Fitting a nanobody to the glycine cleavage system H protein of Paenibacillus

A protein surface that mixes acidic side chains, exposed backbone and nonpolar patches is chemically demanding. A binder must cover the nonpolar parts while compensating each polar group for the water it displaces. The target here, the glycine cleavage system H protein from Paenibacillus, presents such a surface to a nanobody (VHH). All structures are computed, and every effect on binding is assessed from the modelled interfaces rather than measured.

Target sequence: MDIPQELLYTPNHEWVRVDGSRATIGLTDYAQMEIGMIVFAELPEEGEELQAGDFLGIMESVTAETDVFMPLSGTIVSTNRELVKNSHYINRFPYGSGWLIQIEMNKPEELEALWSAEKYAEVFEERL

Starting nanobody: EVQLVESGGGLVQPGGSLTLSCAASGFTFSDAVTAWYRQAPGKKRELVAGVSPSGKIRYMDSVKGRFTISRDNAKNSVYLQMNSLRAEDTAVYYCAAIFILRPYGTYWGQGTLVTVSS

Co-folded model of the target and the binder:
Amino acid sequence: MDIPQELLYTPNHEWVRVDGSRATIGLTDYAQMEIGMIVFAELPEEGEELQAGDFLGIMESVTAETDVFMPLSGTIVSTNRELVKNSHYINRFPYGSGWLIQIEMNKPEELEALWSAEKYAEVFEERL
Amino acid sequence: EVQLVESGGGLVQPGGSLTLSCAASGFTFSDAVTAWYRQAPGKKRELVAGVSPSGKIRYMDSVKGRFTISRDNAKNSVYLQMNSLRAEDTAVYYCAAIFILRPYGTYWGQGTLVTVSS
Repeated sequence: MDIPQELLYTPNHEWVRVDGSRATIGLTDYAQMEIGMIVFAELPEEGEELQAGDFLGIMESVTAETDVFMPLSGTIVSTNRELVKNSHYINRFPYGSGWLIQIEMNKPEELEALWSAEKYAEVFEERL
Repeated sequence: EVQLVESGGGLVQPGGSLTLSCAASGFTFSDAVTAWYRQAPGKKRELVAGVSPSGKIRYMDSVKGRFTISRDNAKNSVYLQMNSLRAEDTAVYYCAAIFILRPYGTYWGQGTLVTVSS
């Protein structure tokens, strides 16, 4: 299970990459394994203002729909348009080409509630 | 402690209606997504309807126009009005509180069975 050390994480299996006042958000390797092959991703429109906990989008697999929630409050700056035809990038490249959205953070203090890679791994990865 | 108690399930004919209730305690609605999930035999638990901390509402496609989620802050309760019920709506329905920030996690009620007999 790949858990990049430079990212922040949520208990709902989202990762967050911070770059100044902006954050890029995607699903972890754990999440894509649990969801399975993603055949469709519904994502918000650029310019939408969303708060932490608001519905971010829907990941549709062969067997089910999985809702994804905003880990942080922000305005959508960019949505990964490659996922329209290449939703499997979420499975193959969860930390790269499989990113979901980029936001301008409205409440950067919310970052304090997110987990380090070590904490995320401690909760969800078995260790001997 | 976060607690969620569902009620209102039962047997109903296709085309009928039911109202599910969820009495919530131990948290403020502004701190969590409050949602109804359901699970049919052999299937994964799926979101039916939810209300975000900011009050935004989400329905799964198959229930749009038939189901309505609402909250009553005075009673600290969440409701699911289910109309035009179909056999495929048969499932155990769970009330859930999903915490994105602090405290983390999802809290579940014990579930209430809805059976739509054809």

Numbering is sequential along each chain and follows no antibody scheme. Each candidate makes one or more swaps in the best design so far, beginning with a nanobody that has no reliably predicted position on the target.

The first candidate combines P53->E and R58->K in the binding loop CDR2 with Y104->W in CDR3. None of the old residues has assignable contacts. Predicted binding is reduced, and the swaps are dropped. The variant has no dependable placement either, so contacts cannot explain the result.

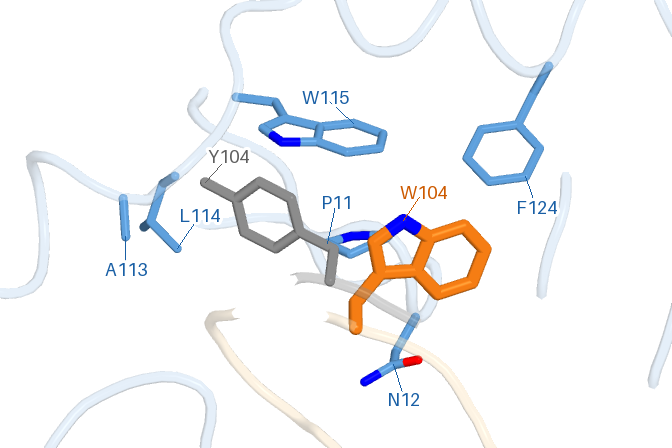
Y104->W is shown with the old side chain in gray, the new one in orange and target residues, including P11, W115 and F124, in blue. In every panel, a dashed line is a polar contact in that particular model; only those that persist from model to model count as bonds in the text.

The next candidate makes R58->K alone, exchanging one positive side chain, whose partners are unknown, for another. This is predicted to weaken binding, and arginine stays. Lysine offers fewer hydrogen-bond donors, but with the complex still uncertain, no particular lost bond can be blamed.

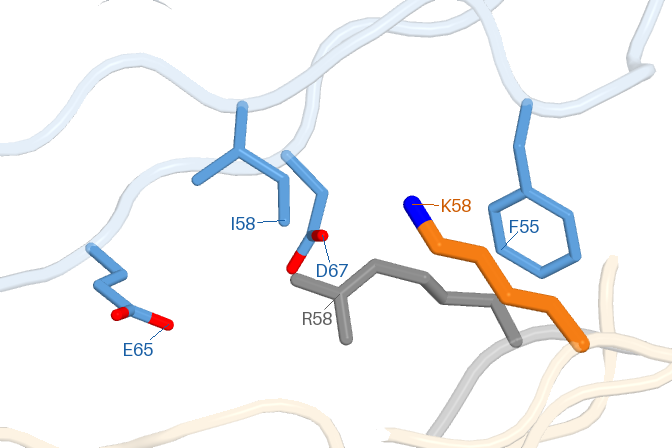
R58->K is shown beside target F55, I58, E65 and D67.

Another candidate alters all three loops, with F29->V in CDR1, K56->R in CDR2 and R102->E in CDR3, again at residues without defined contacts. The combination is predicted to be deleterious and is discarded. Its placement remains unresolved, and the effects of the three swaps cannot be separated.

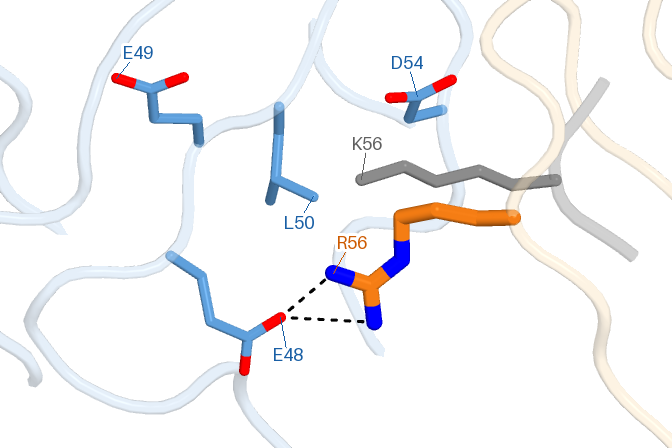
K56->R is shown with target E48, E49, L50 and D54.

The swap V33->T replaces a methyl group with a hydroxyl in CDR1, where the valine has no established partner. Predicted binding is improved, making this the best design so far. The nanobody now adopts a credible pose, in which T33 hydrogen-bonds to the backbone of target G53 and rests against target F55 and F69. Threonine probably suits the spot because it keeps valine's branched shape while satisfying a polar backbone group.

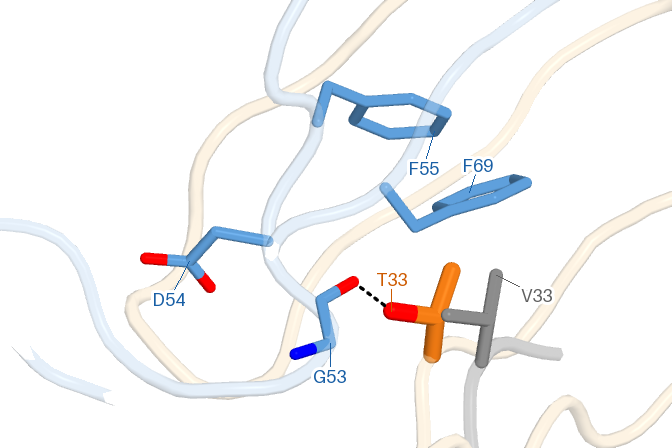
V33->T is shown among target G53, D54, F55 and F69.

On this background, P103->S replaces a CDR3 proline that has no consistent target contact. The swap is predicted to be beneficial and is kept. Serine only grazes target P11 and W115. Elsewhere, binder K44 gains a hydrogen bond to the backbone of target E34, while binder S54 loses its backbone bond to target D54 and binder Y104 its packing against target P11. Removing the proline ring may let the loop settle differently, though the contacts offer no clear explanation.

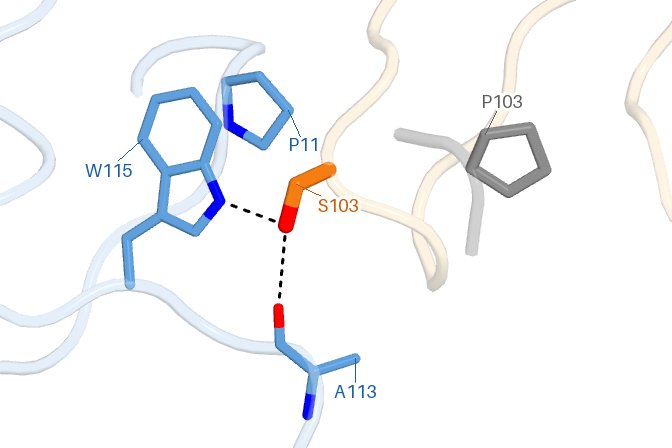
P103->S is shown near target P11, A113 and W115, with the old binder laid onto the new pose.

The next candidate combines F29->V, K56->R and S103->P. Beforehand, F29 has no persistent partner, K56 lies against target L50 and D54, and S103 brushes target P11 and W115. Together the swaps are predicted to weaken binding, so none is retained. R56 forms a salt bridge with target E48 and still meets L50, but no longer D54, while V29 and P103 make no lasting contact. Binder Y104 regains target P11, but binder K44, L47 and P53 lose interactions. These scattered losses may outweigh the new salt bridge.

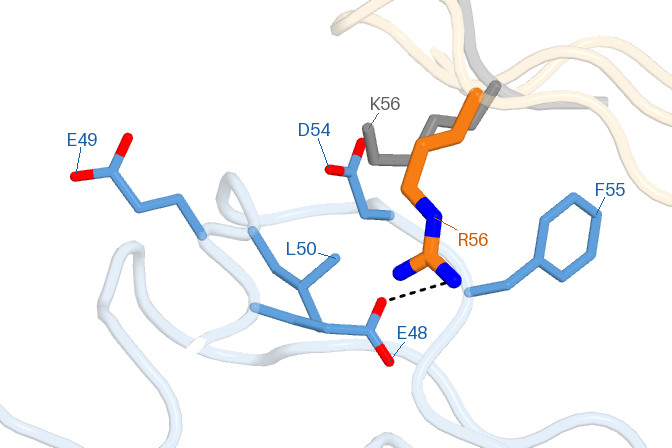
K56->R is shown alongside target E48, L50, D54 and F55.

In CDR3, L101->H changes a leucine that sits against target A52 and E110. This is predicted to strengthen binding, and histidine is carried forward. It hydrogen-bonds to the backbone of target P71 and contacts target A113, although binder K44 loses its bond to target E34. The likely advantage is a ring that can both pack and make a directional polar interaction.

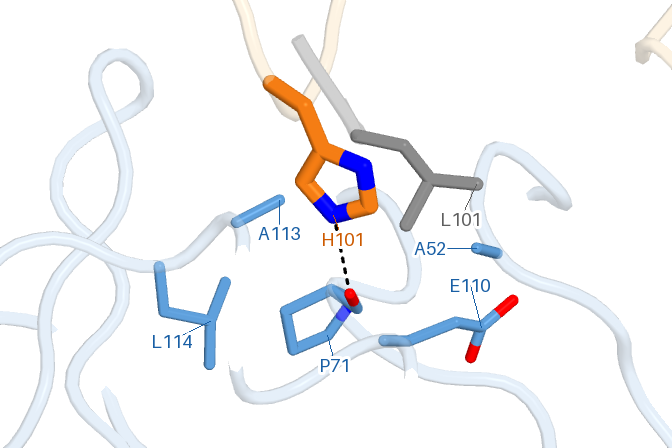
L101->H is shown with target A52, P71, E110 and A113.

Further along the loop, G105->P replaces a glycine in marginal contact with target P11 and N12. Predicted binding is greatly reduced, and the candidate is set aside. The proline finds no stable partner. Its ring restricts the backbone, plausibly excluding a conformation that this version of the loop needs.

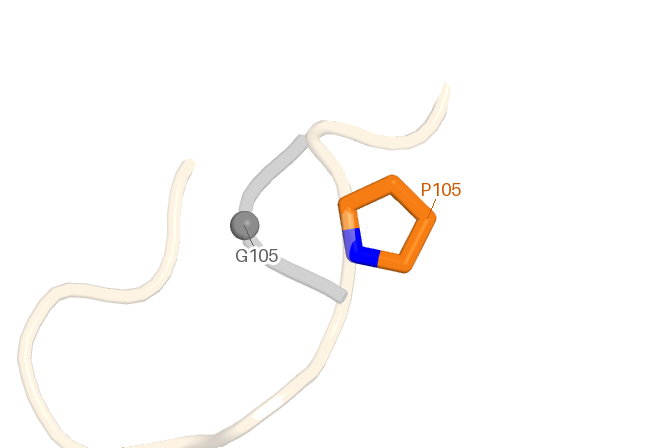
G105->P is shown with the old binder laid onto the new pose and no target residue close enough to draw.

The reversal T33->V removes the hydroxyl from a residue that bonds to the backbone of target G53 and touches target F69. It is predicted to be strongly deleterious, so threonine remains. Valine still lies against both target residues but cannot form the hydrogen bond. Because the side chains are so alike in shape, the comparison points to that bond as the important difference.

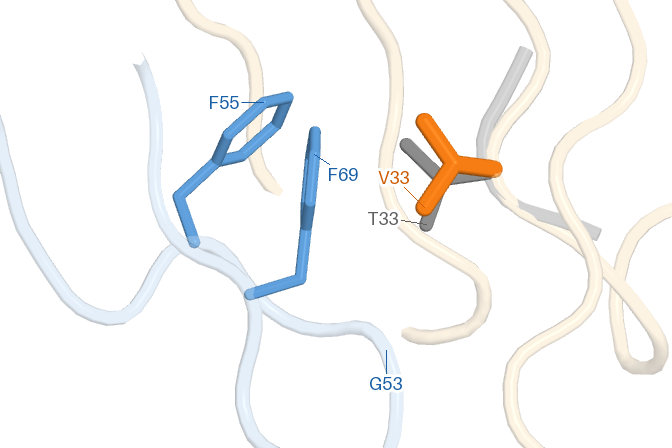
T33->V is shown against target G53, F55 and F69.

With H101->I, an aliphatic side chain replaces the histidine that bonds to the backbone of target P71 and meets target A113. Predicted binding is reduced, and histidine stays. Isoleucine contacts target A52 instead, and the backbone of binder F99 loses a hydrogen bond to target N12. As with leucine, nonpolar contact seems an incomplete substitute for the bond to the target backbone.

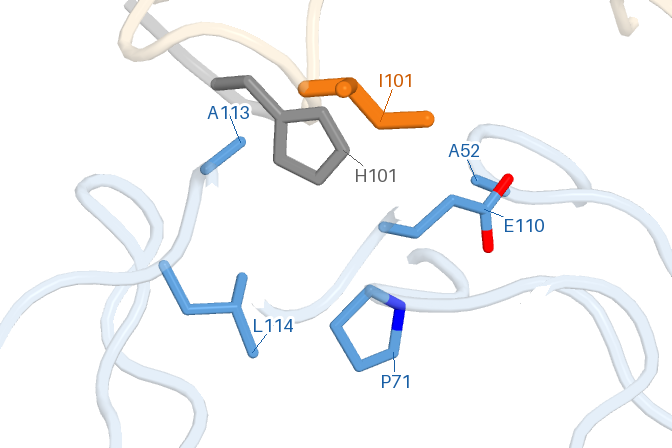
H101->I is shown beside target A52, P71, E110 and A113.

In CDR2, S52->R replaces a serine that both touches and hydrogen-bonds to target D54. The swap is predicted to weaken binding greatly and is rejected. The nanobody can no longer be placed reliably. Although arginine complements aspartate in charge, it is probably too bulky for this close approach.

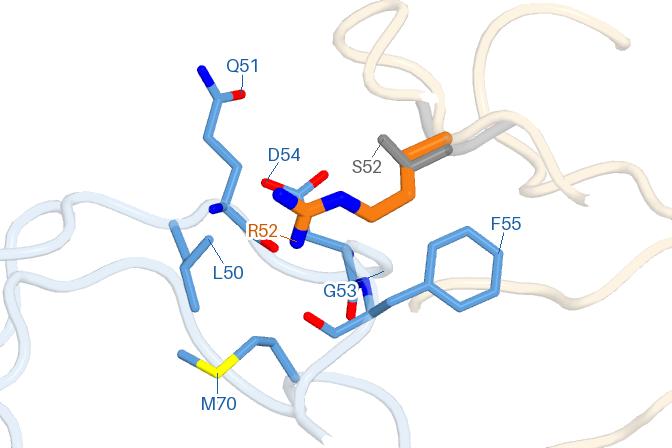
S52->R is shown near target L50, G53, D54 and F55, with the variant laid onto the earlier design's pose.

The swap I100->L shifts a side-chain branch in a CDR3 residue resting on target P71. It is predicted to be deleterious, and isoleucine is retained. Leucine reaches target A52 as well as P71, but neighbouring binder H101 loses its bond to the P71 backbone. The shape at position 100 may therefore help to align the histidine.

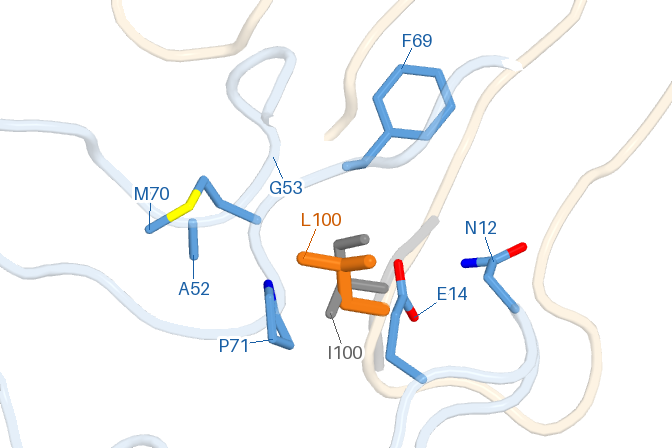
I100->L is shown among target N12, A52, F69 and P71.

Another candidate, S52->N, puts a neutral amide in place of the serine hydroxyl engaged with target D54. Predicted binding is sharply reduced, so serine stays. Once more, no trustworthy pose emerges. Asparagine and arginine can both donate hydrogen bonds, which suggests that serine's small size and short reach are what matter.

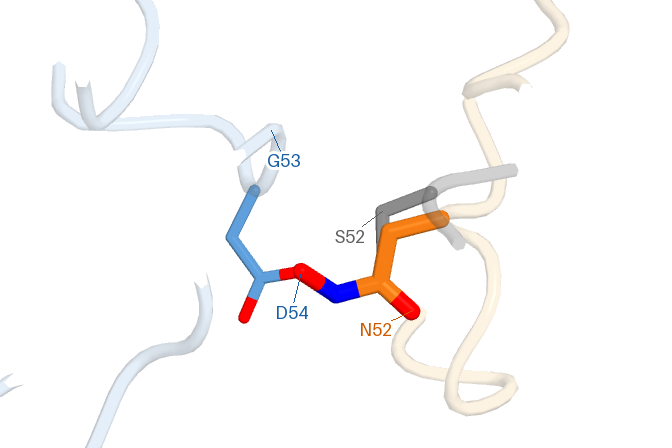
S52->N is shown next to target G53 and D54.

The swap R102->G removes a CDR3 side chain that only skims target P11 and W115. It is predicted to be beneficial and joins the best design so far. The glycine backbone hydrogen-bonds to target W115, and binder I100 gains contact with target N12 and F69, while binder T33 loses contact with that phenylalanine. Glycine's flexibility probably lets the main chain approach more closely.

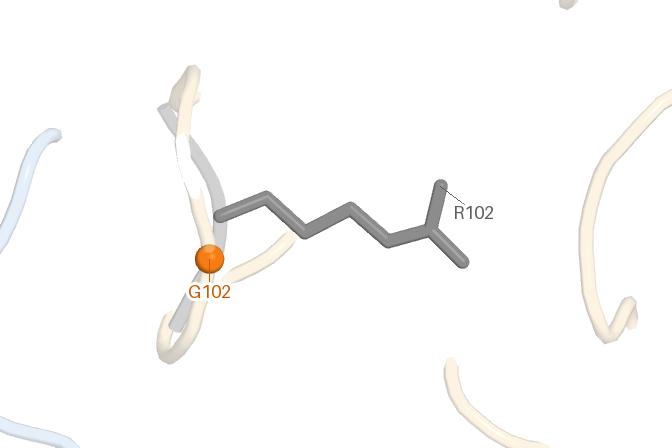
R102->G is shown with no target residue near enough to be drawn.

Next, H101->M replaces the histidine, which now lies against target E110 and A113 while bonding to the backbone of target P71. A large reduction in binding is predicted, and the swap is dropped. Methionine preserves both packing contacts but lacks the hydrogen bond, and binder I100 loses touch with target N12. This supports the inference that histidine contributes more than bulk.

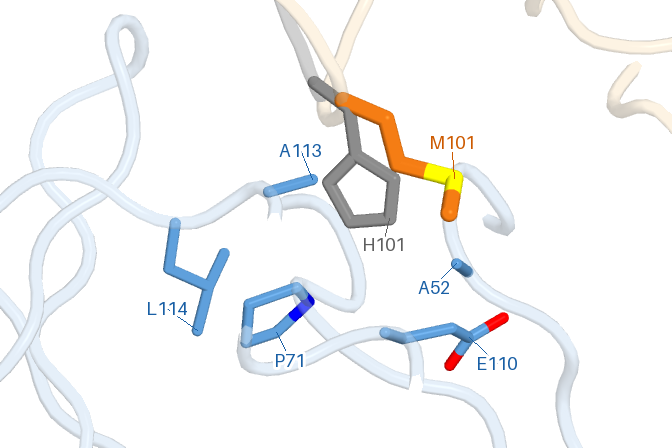
H101->M is shown with target P71, E110, A113 and L114.

The swap R58->K now returns in a defined complex, where the arginine contacts target F55 and I58 and forms salt bridges with target E65 and D67. Predicted binding is essentially unchanged, so the best design so far stands. Of those partners, lysine keeps only F55. However, binder framework residue Y37 now touches and hydrogen-bonds to target D67, and binder T33 regains target F69, which may offset the losses.

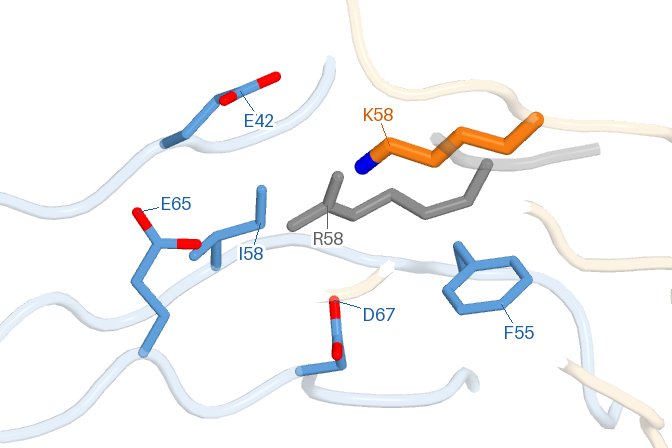
R58->K is shown near target E42, F55, I58, E65 and D67.

A further candidate joins R58->K with Y104->Q and G105->P. Beforehand, R58 engages target F55, I58, E65 and D67, Y104 grazes target P11, and G105 lightly meets target P11 and N12. The combination is predicted to strengthen binding, and all three swaps are kept. K58 forms a salt bridge with target E42 and rests on target F55, Q104 brushes target P11 and W115, and P105 settles against the target's helical V123 and F124. Binder Y37 and T33 make the same gains as with lysine alone, while binder F99 and I100 lose their interactions with target N12. Glycine at 102 and glutamine at 104, both absent when proline is introduced alone, may help it reach this nonpolar patch, but no single swap can be credited.

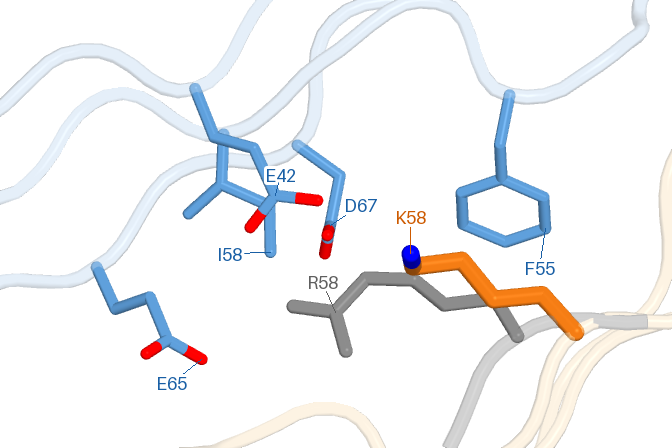
R58->K is shown in this combination with target E42, F55, I58, E65 and D67.

This candidate is the best design overall, with a confidently modelled interface and predicted binding far better than at the start. It carries V33->T, R58->K, L101->H, R102->G, P103->S, Y104->Q and G105->P.

Final nanobody: EVQLVESGGGLVQPGGSLTLSCAASGFTFSDATTAWYRQAPGKKRELVAGVSPSGKIKYMDSVKGRFTISRDNAKNSVYLQMNSLRAEDTAVYYCAAIFIHGSQPTYWGQGTLVTVSS

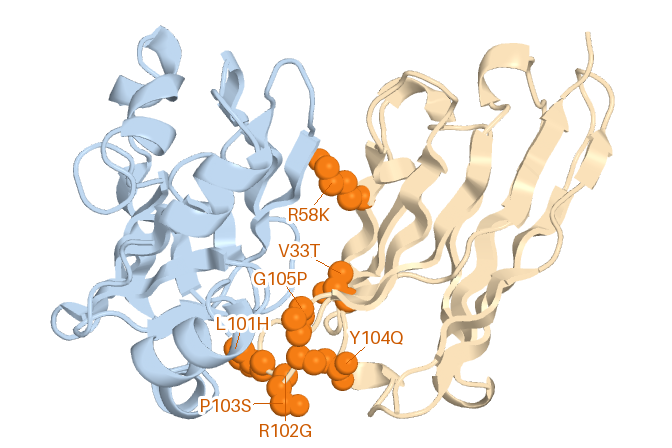
The whole final complex is shown with the target in pale blue, the binder in pale orange and the side chains that differ from the start as orange spheres.

The predictions favor a binder that places well-fitted hydrogen-bonding groups around the target's nonpolar patches. The clearest preferences are threonine at binder position 33 for the backbone of target G53, histidine at 101 for the backbone of target P71, and a small serine at 52 for target D54. Isoleucine at 100 covers target F69 and P71, and glycine at 102 offers its backbone to target W115. Position 58 accepts either arginine or lysine in the developed interface, lying on target F55 within reach of acidic partners. The framework also takes part, with binder Y37 bonding to target D67 and binder K44 pairing with target E60, though neither is tested by a swap.

The predictions disfavor nonpolar replacements at 33 and 101, larger side chains at 52, and leucine at 100. They prefer serine to proline at 103, and favor proline at 105 only alongside other changes, where it reaches target V123 and F124. On this surface, they reward a precisely placed hydrogen bond more consistently than added bulk or an extra positive charge.